Client: The target is the DUF503 domain-containing protein from Calditerrivibrio nitroreducens.

Target sequence: MLIGSLLLKMNIPAARTLKDKRSVINSLKAKLRNKFNVSVAEVGDKDFWQSAEIAIVVVGDESALIDSQLQEVIKFVENTRDAFIVDIQQEIF

Starting antibody Fv, with heavy (HC) and light (LC) chains each numbered sequentially: VH: EVQLVESGGGLVQPGGSLRLSCAASGFTFSSYSVHWVRQAPGKGLEWVASITLNNGSTSYADSVKGRFTISADTSKNTAYLQMNSLRAEDTAVYYCARKFKGSVLRRFAYWGQGTLVTVSS VL: DIQMTQSPSSLSASVGDRVTITCRASQSINNYLAWYQQKPGKAPKLLIYSAINLQSGVPSRFSGSRSGTDFTLTISSLQPEDFATYYCQQDIYYTSEPVTFGQGTKVEIK

Modelled complex:
């Protein structure tokens, strides 16, 4: 059993309230759950209006397949118009 | 405090060899990647090579492939650049550099002060 | 490979001036762009990452922006200590893409 994880630091430049940010982030989380077989949560910067940390986790049995799936997740997030990636941390263990 | 200190630069003849060292302190070395970036006198920055310390994966610029080898000794917190078949165009200040902690993005938050390699014909 | 083209190659400005340096990527790099400052005889210093984020300790007169594949570093009010050469760098995470820098922009104070 192998576990793949992403920690994405996101910027939400148009957010002017915490509600604005949560709308963008909750939409993104829902889209990720619909598109991929992943667990996803906001795990940091919860009280900042223009910043969020999003964790994504997947399980598998081959590191190459997990890496490929995490790359597709990153690519999907990159197409989000309301937020953009500031930093990416990835582990497979 | 994160520190990177290069050493091993000097004067060498064309066709010669030299080994550079990058001694690291202030962080858990094995959790990172180390990069070499060089700068010819009066010129811009050129990335040379990298090593990912948790799996030993290496990458090289086309200009040095087959001539340079990057390695590391995690017990000594030191990365190395073995430079063989040196040419005049390899004359540069060589910097070692490190990314942000844990990041896969190759933006360099930490740099050493550099070591000068002169290849004179 | 992804080429980074900076302009201008050099410029002269007075203390207090607004200075703008541009960097164009040969293909889309999203926001994966860093800006560095380098003074003579010193190592480069990271100023901006992810196109718009200031590195810790960088004065707020520095800012970055993006329009498509065009990226801009702005110094809102040039100070004497800002005399340096500035480099952009794409930092896309694919290991198959080599790290590439722009050729540099030398900022000289009149």
């Amino acid at each position: 059993m192998l576990i793949g994880s992403l920690l994405l630091k996101m910027n939400i430049p148009a957010a002017r309230t915490l509600k604005d940010k949560r709308s963008v982030i909750n939409s993104l989380k829902a889209k990720l759950r619909n598109k991929f077989n992943v667990s996803v949560a906001e795990v940091g910067d919860k009280d900042f209006w223009q910043s969020a940390e999003i964790a994504i986790v997947v399980v598998g049995d081959e590191s190459a397949l997990i890496d490929s799936q995490l790359q597709e997740v990153i690519k999907f997030v990159e197409n989000t118009r309301d937020a953009f990636i500031v930093d990416i941390q990835q582990e497979i263990f | 405090e994160v520190q990177l200190v290069e050493s091993g630069g000097g004067l060498v003849q064309p066709g010669g060899s030299l080994r550079l060292s990058c001694a690291a302190s202030g962080f858990t070395f094995s959790s990172y990647s180390v990069h070499w970036v060089r700068q010819a006198p009066g010129k811009g920055l050129e990335w040379v090579a990298s090593i990912t310390l948790n799996n030993g994966s290496t990458s090289y610029a086309d200009s040095v492939k087959g001539r340079f080898t990057i390695s590391a000794d995690t017990s000594k917190n030191t990365a190395y650049l073995q430079m063989n078949s040196l040419r005049a165009e390899d004359t540069a200040v060589y910097y070692c550099a490190r990314k942000f902690k844990g990041s896969v993005l190759r933006r360099f938050a930490y740099w050493g002060q550099g070591t000068l390699v002169t290849v004179s014909s | 490979d992804i080429q980074m083209t900076q302009s201008p190659s050099s410029l002269s400005a007075s203390v207090g001036d607004r200075v703008t340096i541009t960097c164009r990527a040969s293909q889309s790099i999203n926001n994966y762009l860093a800006w560095y400052q380098q003074k003579p005889g010193k190592a480069p210093k990271l100023l901006i990452y992810s196109a718009i984020n200031l590195q810790s300790g960088v004065p707020s007169r520095f800012s970055g922006s993006r329009s498509g594949t065009d990226f801009t570093l702005t110094i809102s009010s040039l100070q004497p200590e800002d005399f340096a050469t500035y480099y952009c760098q794409q930092d896309i995470y694919y290991t198959s893409e080599p790290v590439t820098f722009g050729q540099g922009t030398k900022v000289e104070i009149k």

Consultant: Every structure and binding outcome here is a computational prediction, not a measurement.

Client: LC Ser50, in CDR-L2, packs against target Val86 and hydrogen-bonds to its backbone. True or false: LC S50N is predicted to favor binding.

Consultant: False; it is predicted to disfavor binding strongly. Asn only grazes Val86, the hydrogen bond is gone and the pose shifts. Serine's small hydroxyl side chain probably fits against this strand where a longer amide cannot.

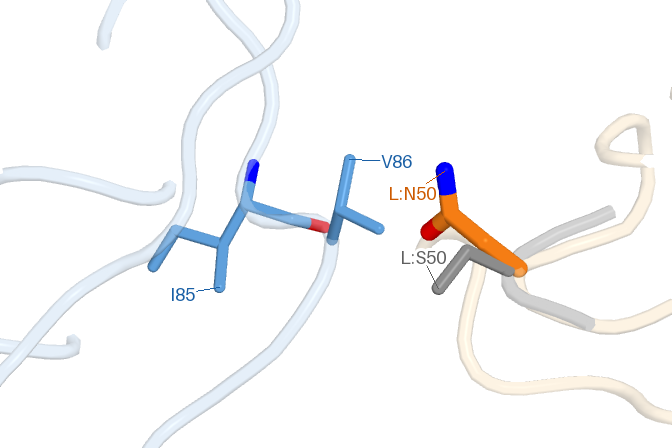
LC S50N beside target Ile85 and Val86, with the old side chain gray, the new one orange and target residues blue. Here and below, any dashes link polar atoms that lie close in one sampled model; the text counts only contacts that most of the models share.

Client: HC Arg107, in CDR-H3, forms a salt bridge with target Asp87 and hydrogen-bonds to the Val86 backbone. LC Tyr93, in CDR-L3, lies against target Gln71, Ile74, Glu78 and Ile88. Would I regret ordering HC R107V/LC Y93Q?

Consultant: Probably; predicted binding gets much worse, with no reliable pose. Val cannot pair with an acid and Gln lacks the aromatic face, so either could be responsible.

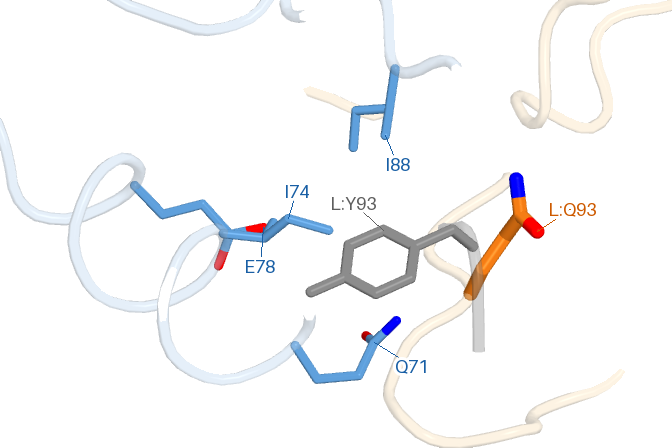
LC Y93Q, overlaid on the earlier pose, near target Gln71, Ile74, Glu78 and Ile88.

Client: HC Gly102 skims target Ile88, Gln89 and Gln90. Does HC G102S/LC Y93W, which also replaces that tyrosine, lose predicted affinity?

Consultant: Yes, a great deal, and the complex cannot be placed with confidence. Ser may restrict the loop or Trp may be too bulky; the pair doesn't tell us which.

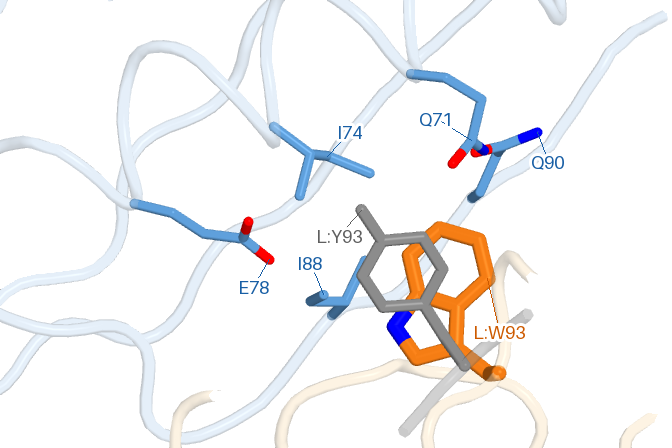
LC Y93W, overlaid on the earlier pose, with target Gln71, Ile74, Glu78, Ile88 and Gln90.

Client: HC Lys101, in CDR-H3, only brushes target Gln89. True or false: HC K101Y should favor binding.

Consultant: False; predicted binding falls sharply, and no dependable pose emerges. Such a marginal contact doesn't explain that, though Lys may help shape the loop.

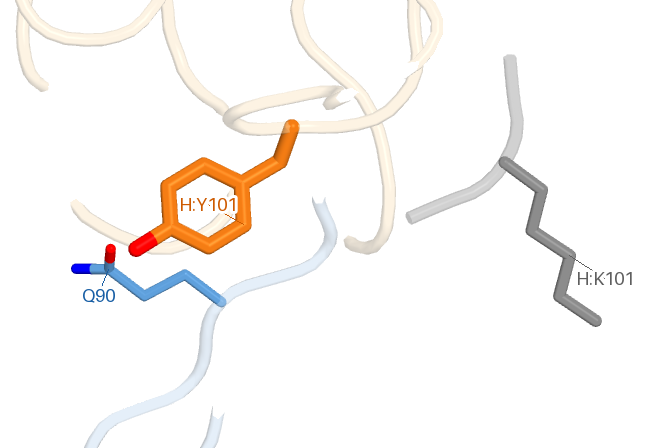
HC K101Y, overlaid on the earlier pose, near target Gln90.

Client: HC Val104, also in CDR-H3, packs against target Ile88, and their backbones share a hydrogen bond. Is HC V104I an order I'd regret?

Consultant: No, it improves predicted binding and becomes the running best. Both contacts persist. Ile keeps valine's beta branch and adds a carbon, which plausibly fills the hydrophobic space better.

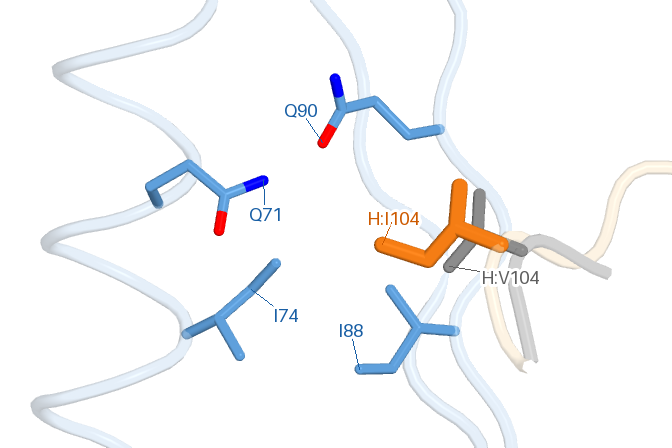
HC V104I among target Gln71, Ile74, Ile88 and Gln90.

Client: Back to HC Lys101 and its faint contact with target Gln89. Does HC K101R lose affinity?

Consultant: Yes, the predicted loss is large, again without a trustworthy pose. Positive charge alone is apparently not enough; lysine's slimmer shape may matter, but the contacts don't show why.

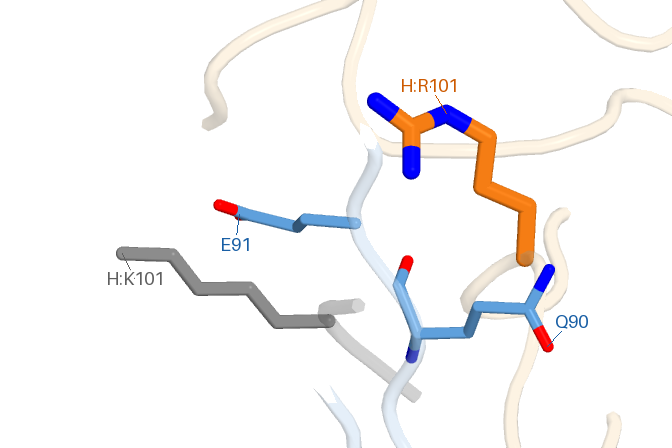
HC K101R, overlaid on the earlier pose, near target Gln90 and Glu91.

Client: LC Asp91, in CDR-L3, has no lasting contact with the target. True or false: relative to the running best, LC D91A would favor binding.

Consultant: True, by prediction, so it joins HC V104I in the running best. Ala makes no steady contact either. HC Ser103 even loses a hydrogen bond to the target Ile88 backbone, and LC Ile52 its packing against target Phe84. Contacts don't explain the gain; perhaps removing a charge helps the loops settle.

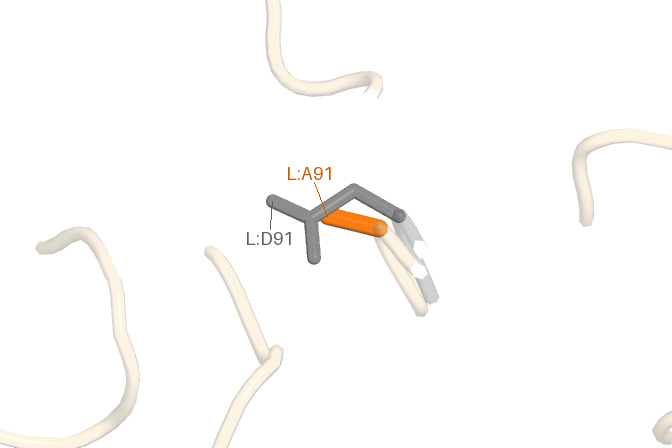
LC D91A, with no target residue close enough to draw.

Client: HC Ile104 holds target Ile88, and LC Ser50 bonds to the target Val86 backbone. Would I regret HC I104L/LC S50M?

Consultant: Probably; predicted binding is far weaker. Leu keeps the Ile88 contacts and reaches target Gln90, while Met lies against target Ile85 and Val86 without a hydrogen bond. HC Arg107 also loses its bond to Val86, and LC Tyr32 its packing against Ile85. I suspect the missing hydroxyl, though Leu may contribute.

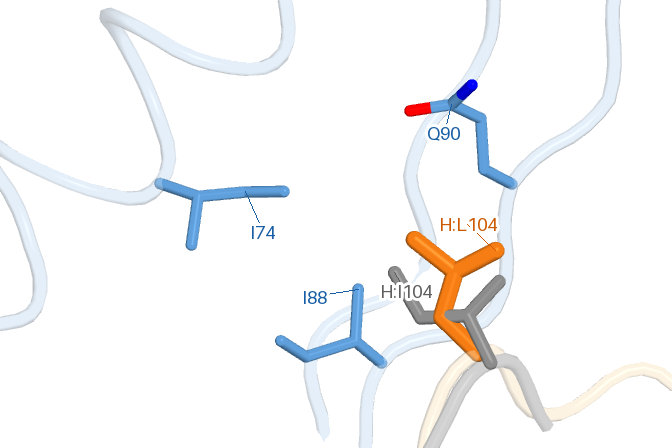
HC I104L with target Ile74, Ile88 and Gln90.

Client: HC Leu105, in CDR-H3, rests against target Asp87. Does HC L105M lose affinity?

Consultant: Yes, predicted affinity drops. Met touches both Asp87 and target Ile88, so wider contact is no guarantee. Its flexible chain may fit less snugly than leucine's branched end.

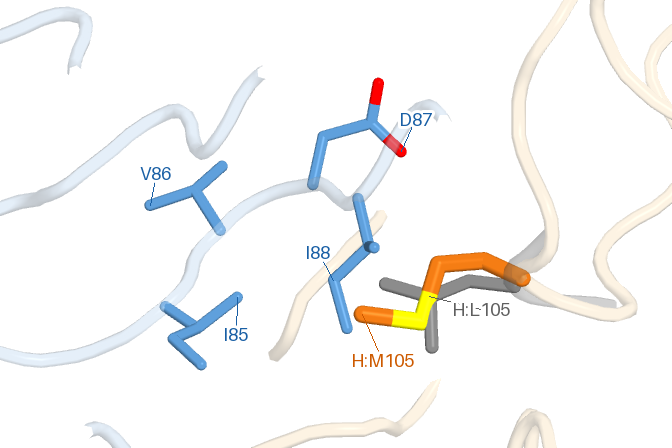
HC L105M beside target Ile85, Val86, Asp87 and Ile88.

Client: HC Ser103 hydrogen-bonds to target Asp87, and LC Ser50 to target Val86. True or false: HC S103F/LC S50R would favor binding.

Consultant: False; the prediction is far worse and gives no credible pose. Two small hydroxyl side chains become bulky ones, probably crowding the strand, but their effects can't be separated.

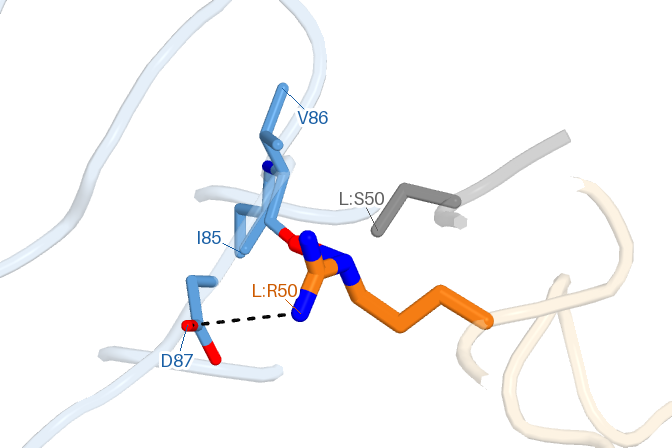
LC S50R near target Ile85, Val86 and Asp87.

Client: HC Lys99, early in CDR-H3, makes no consistent target contact. Would I regret HC K99Q?

Consultant: Not really; predicted binding is about the same, and the running best stands. Gln also stays clear of the target, so this charge seems dispensable.

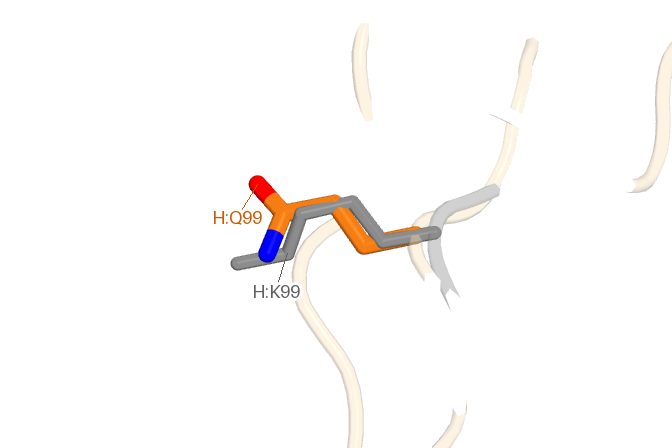
HC K99Q, with no target residue within drawing range.

Client: HC Ile104 has its packing and backbone bond with target Ile88. Does HC I104R lose affinity?

Consultant: Yes, affinity is predicted to fall. Arg keeps both contacts, hydrogen-bonds to target Gln71 and Gln90, and packs against the latter. LC Tyr93 gains a bond to Gln71 too, while HC Leu105 loses its packing against target Asp87. The new polar bonds probably don't repay putting a charge in a hydrophobic spot.

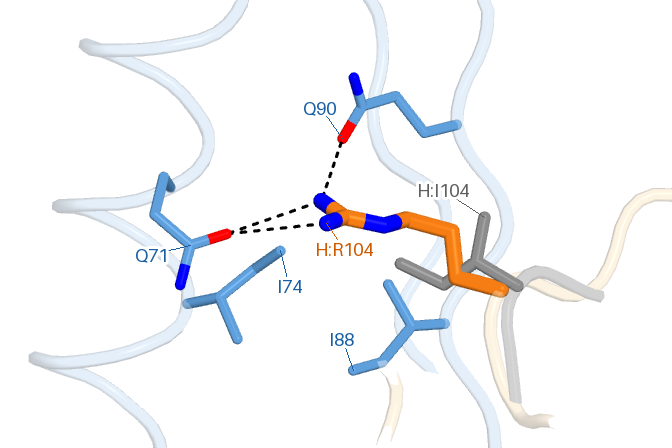
HC I104R among target Gln71, Ile74, Ile88 and Gln90.

Client: LC Ile92, in CDR-L3, has no stable contact with the target. True or false: LC I92G would favor binding.

Consultant: False; predicted binding is essentially unaffected, and we keep Ile. Gly makes no steady contact either, suggesting this side chain contributes little.

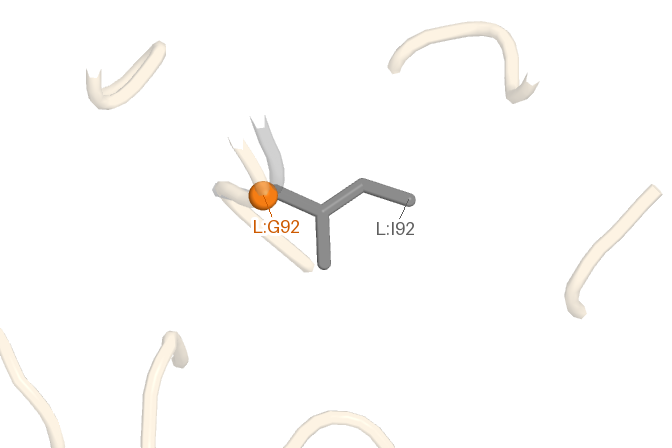
LC I92G, with no target residue near enough to show.

Client: LC Tyr93 now packs against target Ile74 and Ile88 and hydrogen-bonds to Glu78. Would I regret LC Y93T?

Consultant: Probably; predicted binding gets worse. Thr holds none of those contacts. It has a hydroxyl, but presumably lacks the reach and ring surface to span the target's helix and strand.

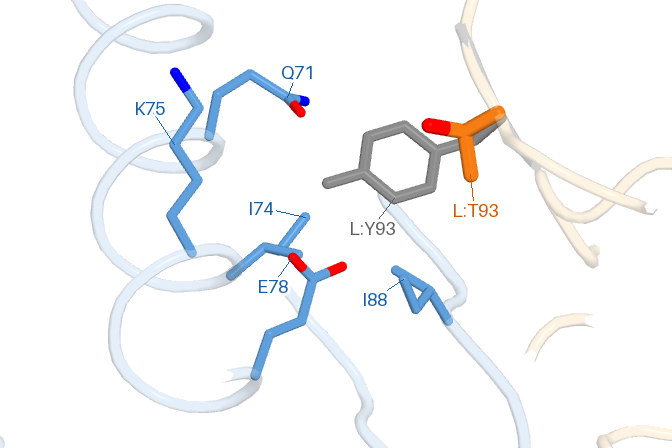
LC Y93T with target Gln71, Ile74, Lys75, Glu78 and Ile88.

Client: Neither HC Lys99 nor HC Phe100 steadily touches the target. Does HC K99Q/F100P lose affinity?

Consultant: No, predicted affinity is roughly preserved, so the running best stays. Neither new residue engages the target. HC Arg107 loses its bond to the target Val86 backbone, which suggests that bond alone isn't decisive.

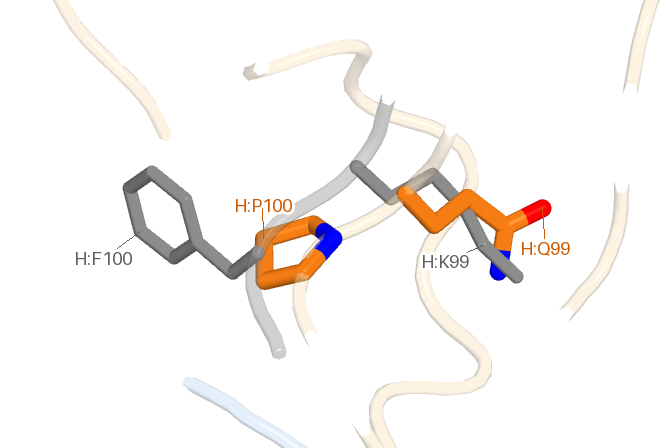
HC K99Q/F100P, with no target residue close enough to draw.

Client: LC Tyr32, in CDR-L1, hydrogen-bonds to target Glu78 and packs against it and Ile85. LC Ser50 has its bond to target Val86. True or false: LC Y32N/S50V would favor binding.

Consultant: False; it is predicted to disfavor binding heavily. Asn keeps the Glu78 bond without the packing, and Val keeps the Val86 packing without the bond. HC Arg107's bond to Val86 goes too. Each site may need both kinds of contact, though either mutation could dominate.

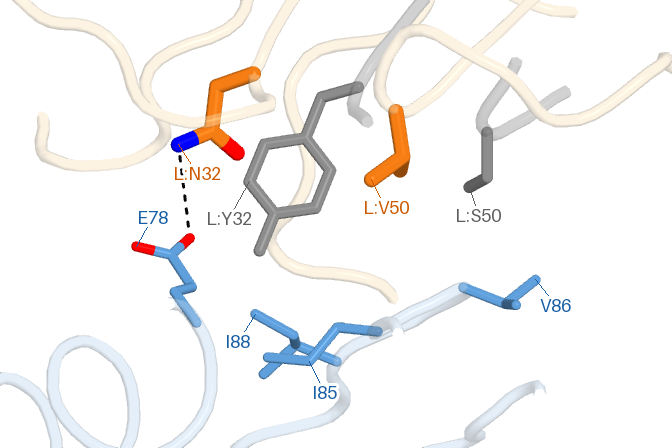
LC Y32N/S50V with target Glu78, Ile85, Val86 and Ile88.

Client: In CDR-L2, LC Ile52 hardly reaches target Asn11, and LC Asn53 sits against target Val86. Would I regret LC I52N/N53W?

Consultant: No, predicted binding improves, and this becomes the running best. LC Asn52 hydrogen-bonds to Asn11, while LC Trp53 covers target Lys9, Asn11 and Val86. An amide partner and a broad ring both plausibly suit this sheet surface, but neither can be credited alone.

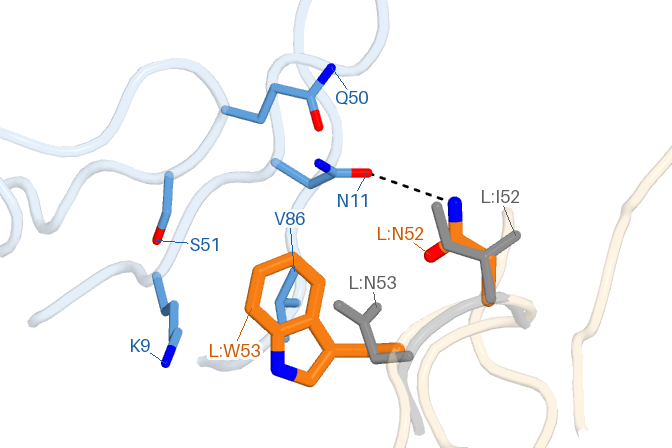
LC I52N/N53W with target Lys9, Asn11, Gln50, Ser51 and Val86.

Client: HC Leu105 now packs against both target Asp87 and Ile88. Does HC L105V lose affinity?

Consultant: Yes, predicted affinity declines. Val retains only Ile88. HC Gly102 gains a backbone bond with target Gln90, and LC Tyr32 swaps target Ile85 for Ile88, while HC Arg107 loses its bond to target Val86. With Met also worse, leucine's particular length and branching seem to fit best.

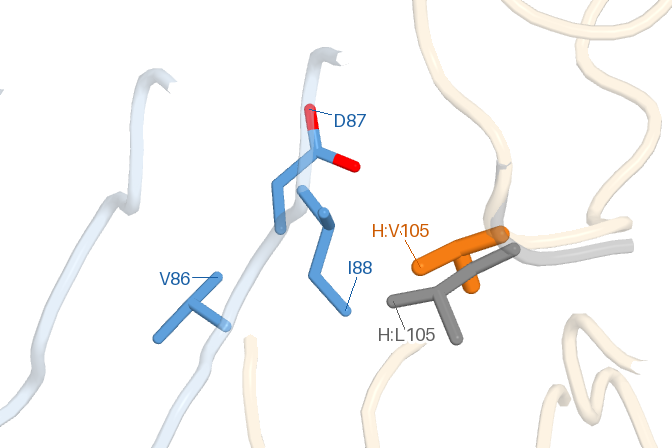
HC L105V beside target Val86, Asp87 and Ile88.

Client: Which design comes out best overall?

Consultant: The one carrying HC V104I and LC I52N/N53W/D91A. Its predicted binding is far better than the starting design's, and its interface is modelled with confidence.

Final sequence: VH: EVQLVESGGGLVQPGGSLRLSCAASGFTFSSYSVHWVRQAPGKGLEWVASITLNNGSTSYADSVKGRFTISADTSKNTAYLQMNSLRAEDTAVYYCARKFKGSILRRFAYWGQGTLVTVSS VL: DIQMTQSPSSLSASVGDRVTITCRASQSINNYLAWYQQKPGKAPKLLIYSANWLQSGVPSRFSGSRSGTDFTLTISSLQPEDFATYYCQQAIYYTSEPVTFGQGTKVEIK

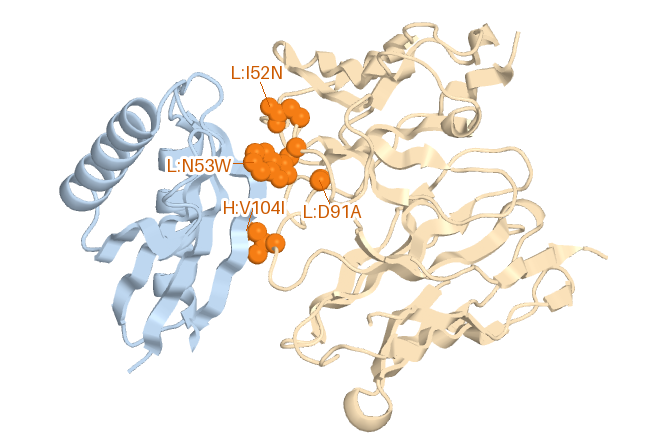
The whole final complex, with the target pale blue, the binder pale orange and side chains that differ from the start as orange spheres.

Client: What does this target want from a binder?

Consultant: The predictions favor a close fit along the target strand from Ile85 to Ile88. Target Ile88 takes a backbone hydrogen bond and branched hydrophobic packing, best supplied by HC Ile104 and Leu105. Target Asp87 pairs with the hydroxyl of HC Ser103 and the positive charge of HC Arg107. Target Val86 suits a small hydrogen-bonding residue at LC Ser50, with framework LC Tyr49 packing alongside.

On the helix side, they favor tyrosines at LC 32 and 93, which combine ring packing with hydrogen bonds to target Glu78. Around target Lys9 and Asn11, they favor the amide and large aromatic pair of LC Asn52 and Trp53. Away from direct contact, LC 91 does better as Ala than Asp, while HC 99, HC 100 and LC 92 tolerate the changes tried.

They argue against enlarging LC Ser50, shrinking LC Tyr93, putting Arg at HC 104, or replacing HC Leu105 or Lys101, however little that lysine touches. Extra contacts that disturb the fit along the strand tend to lower predicted binding.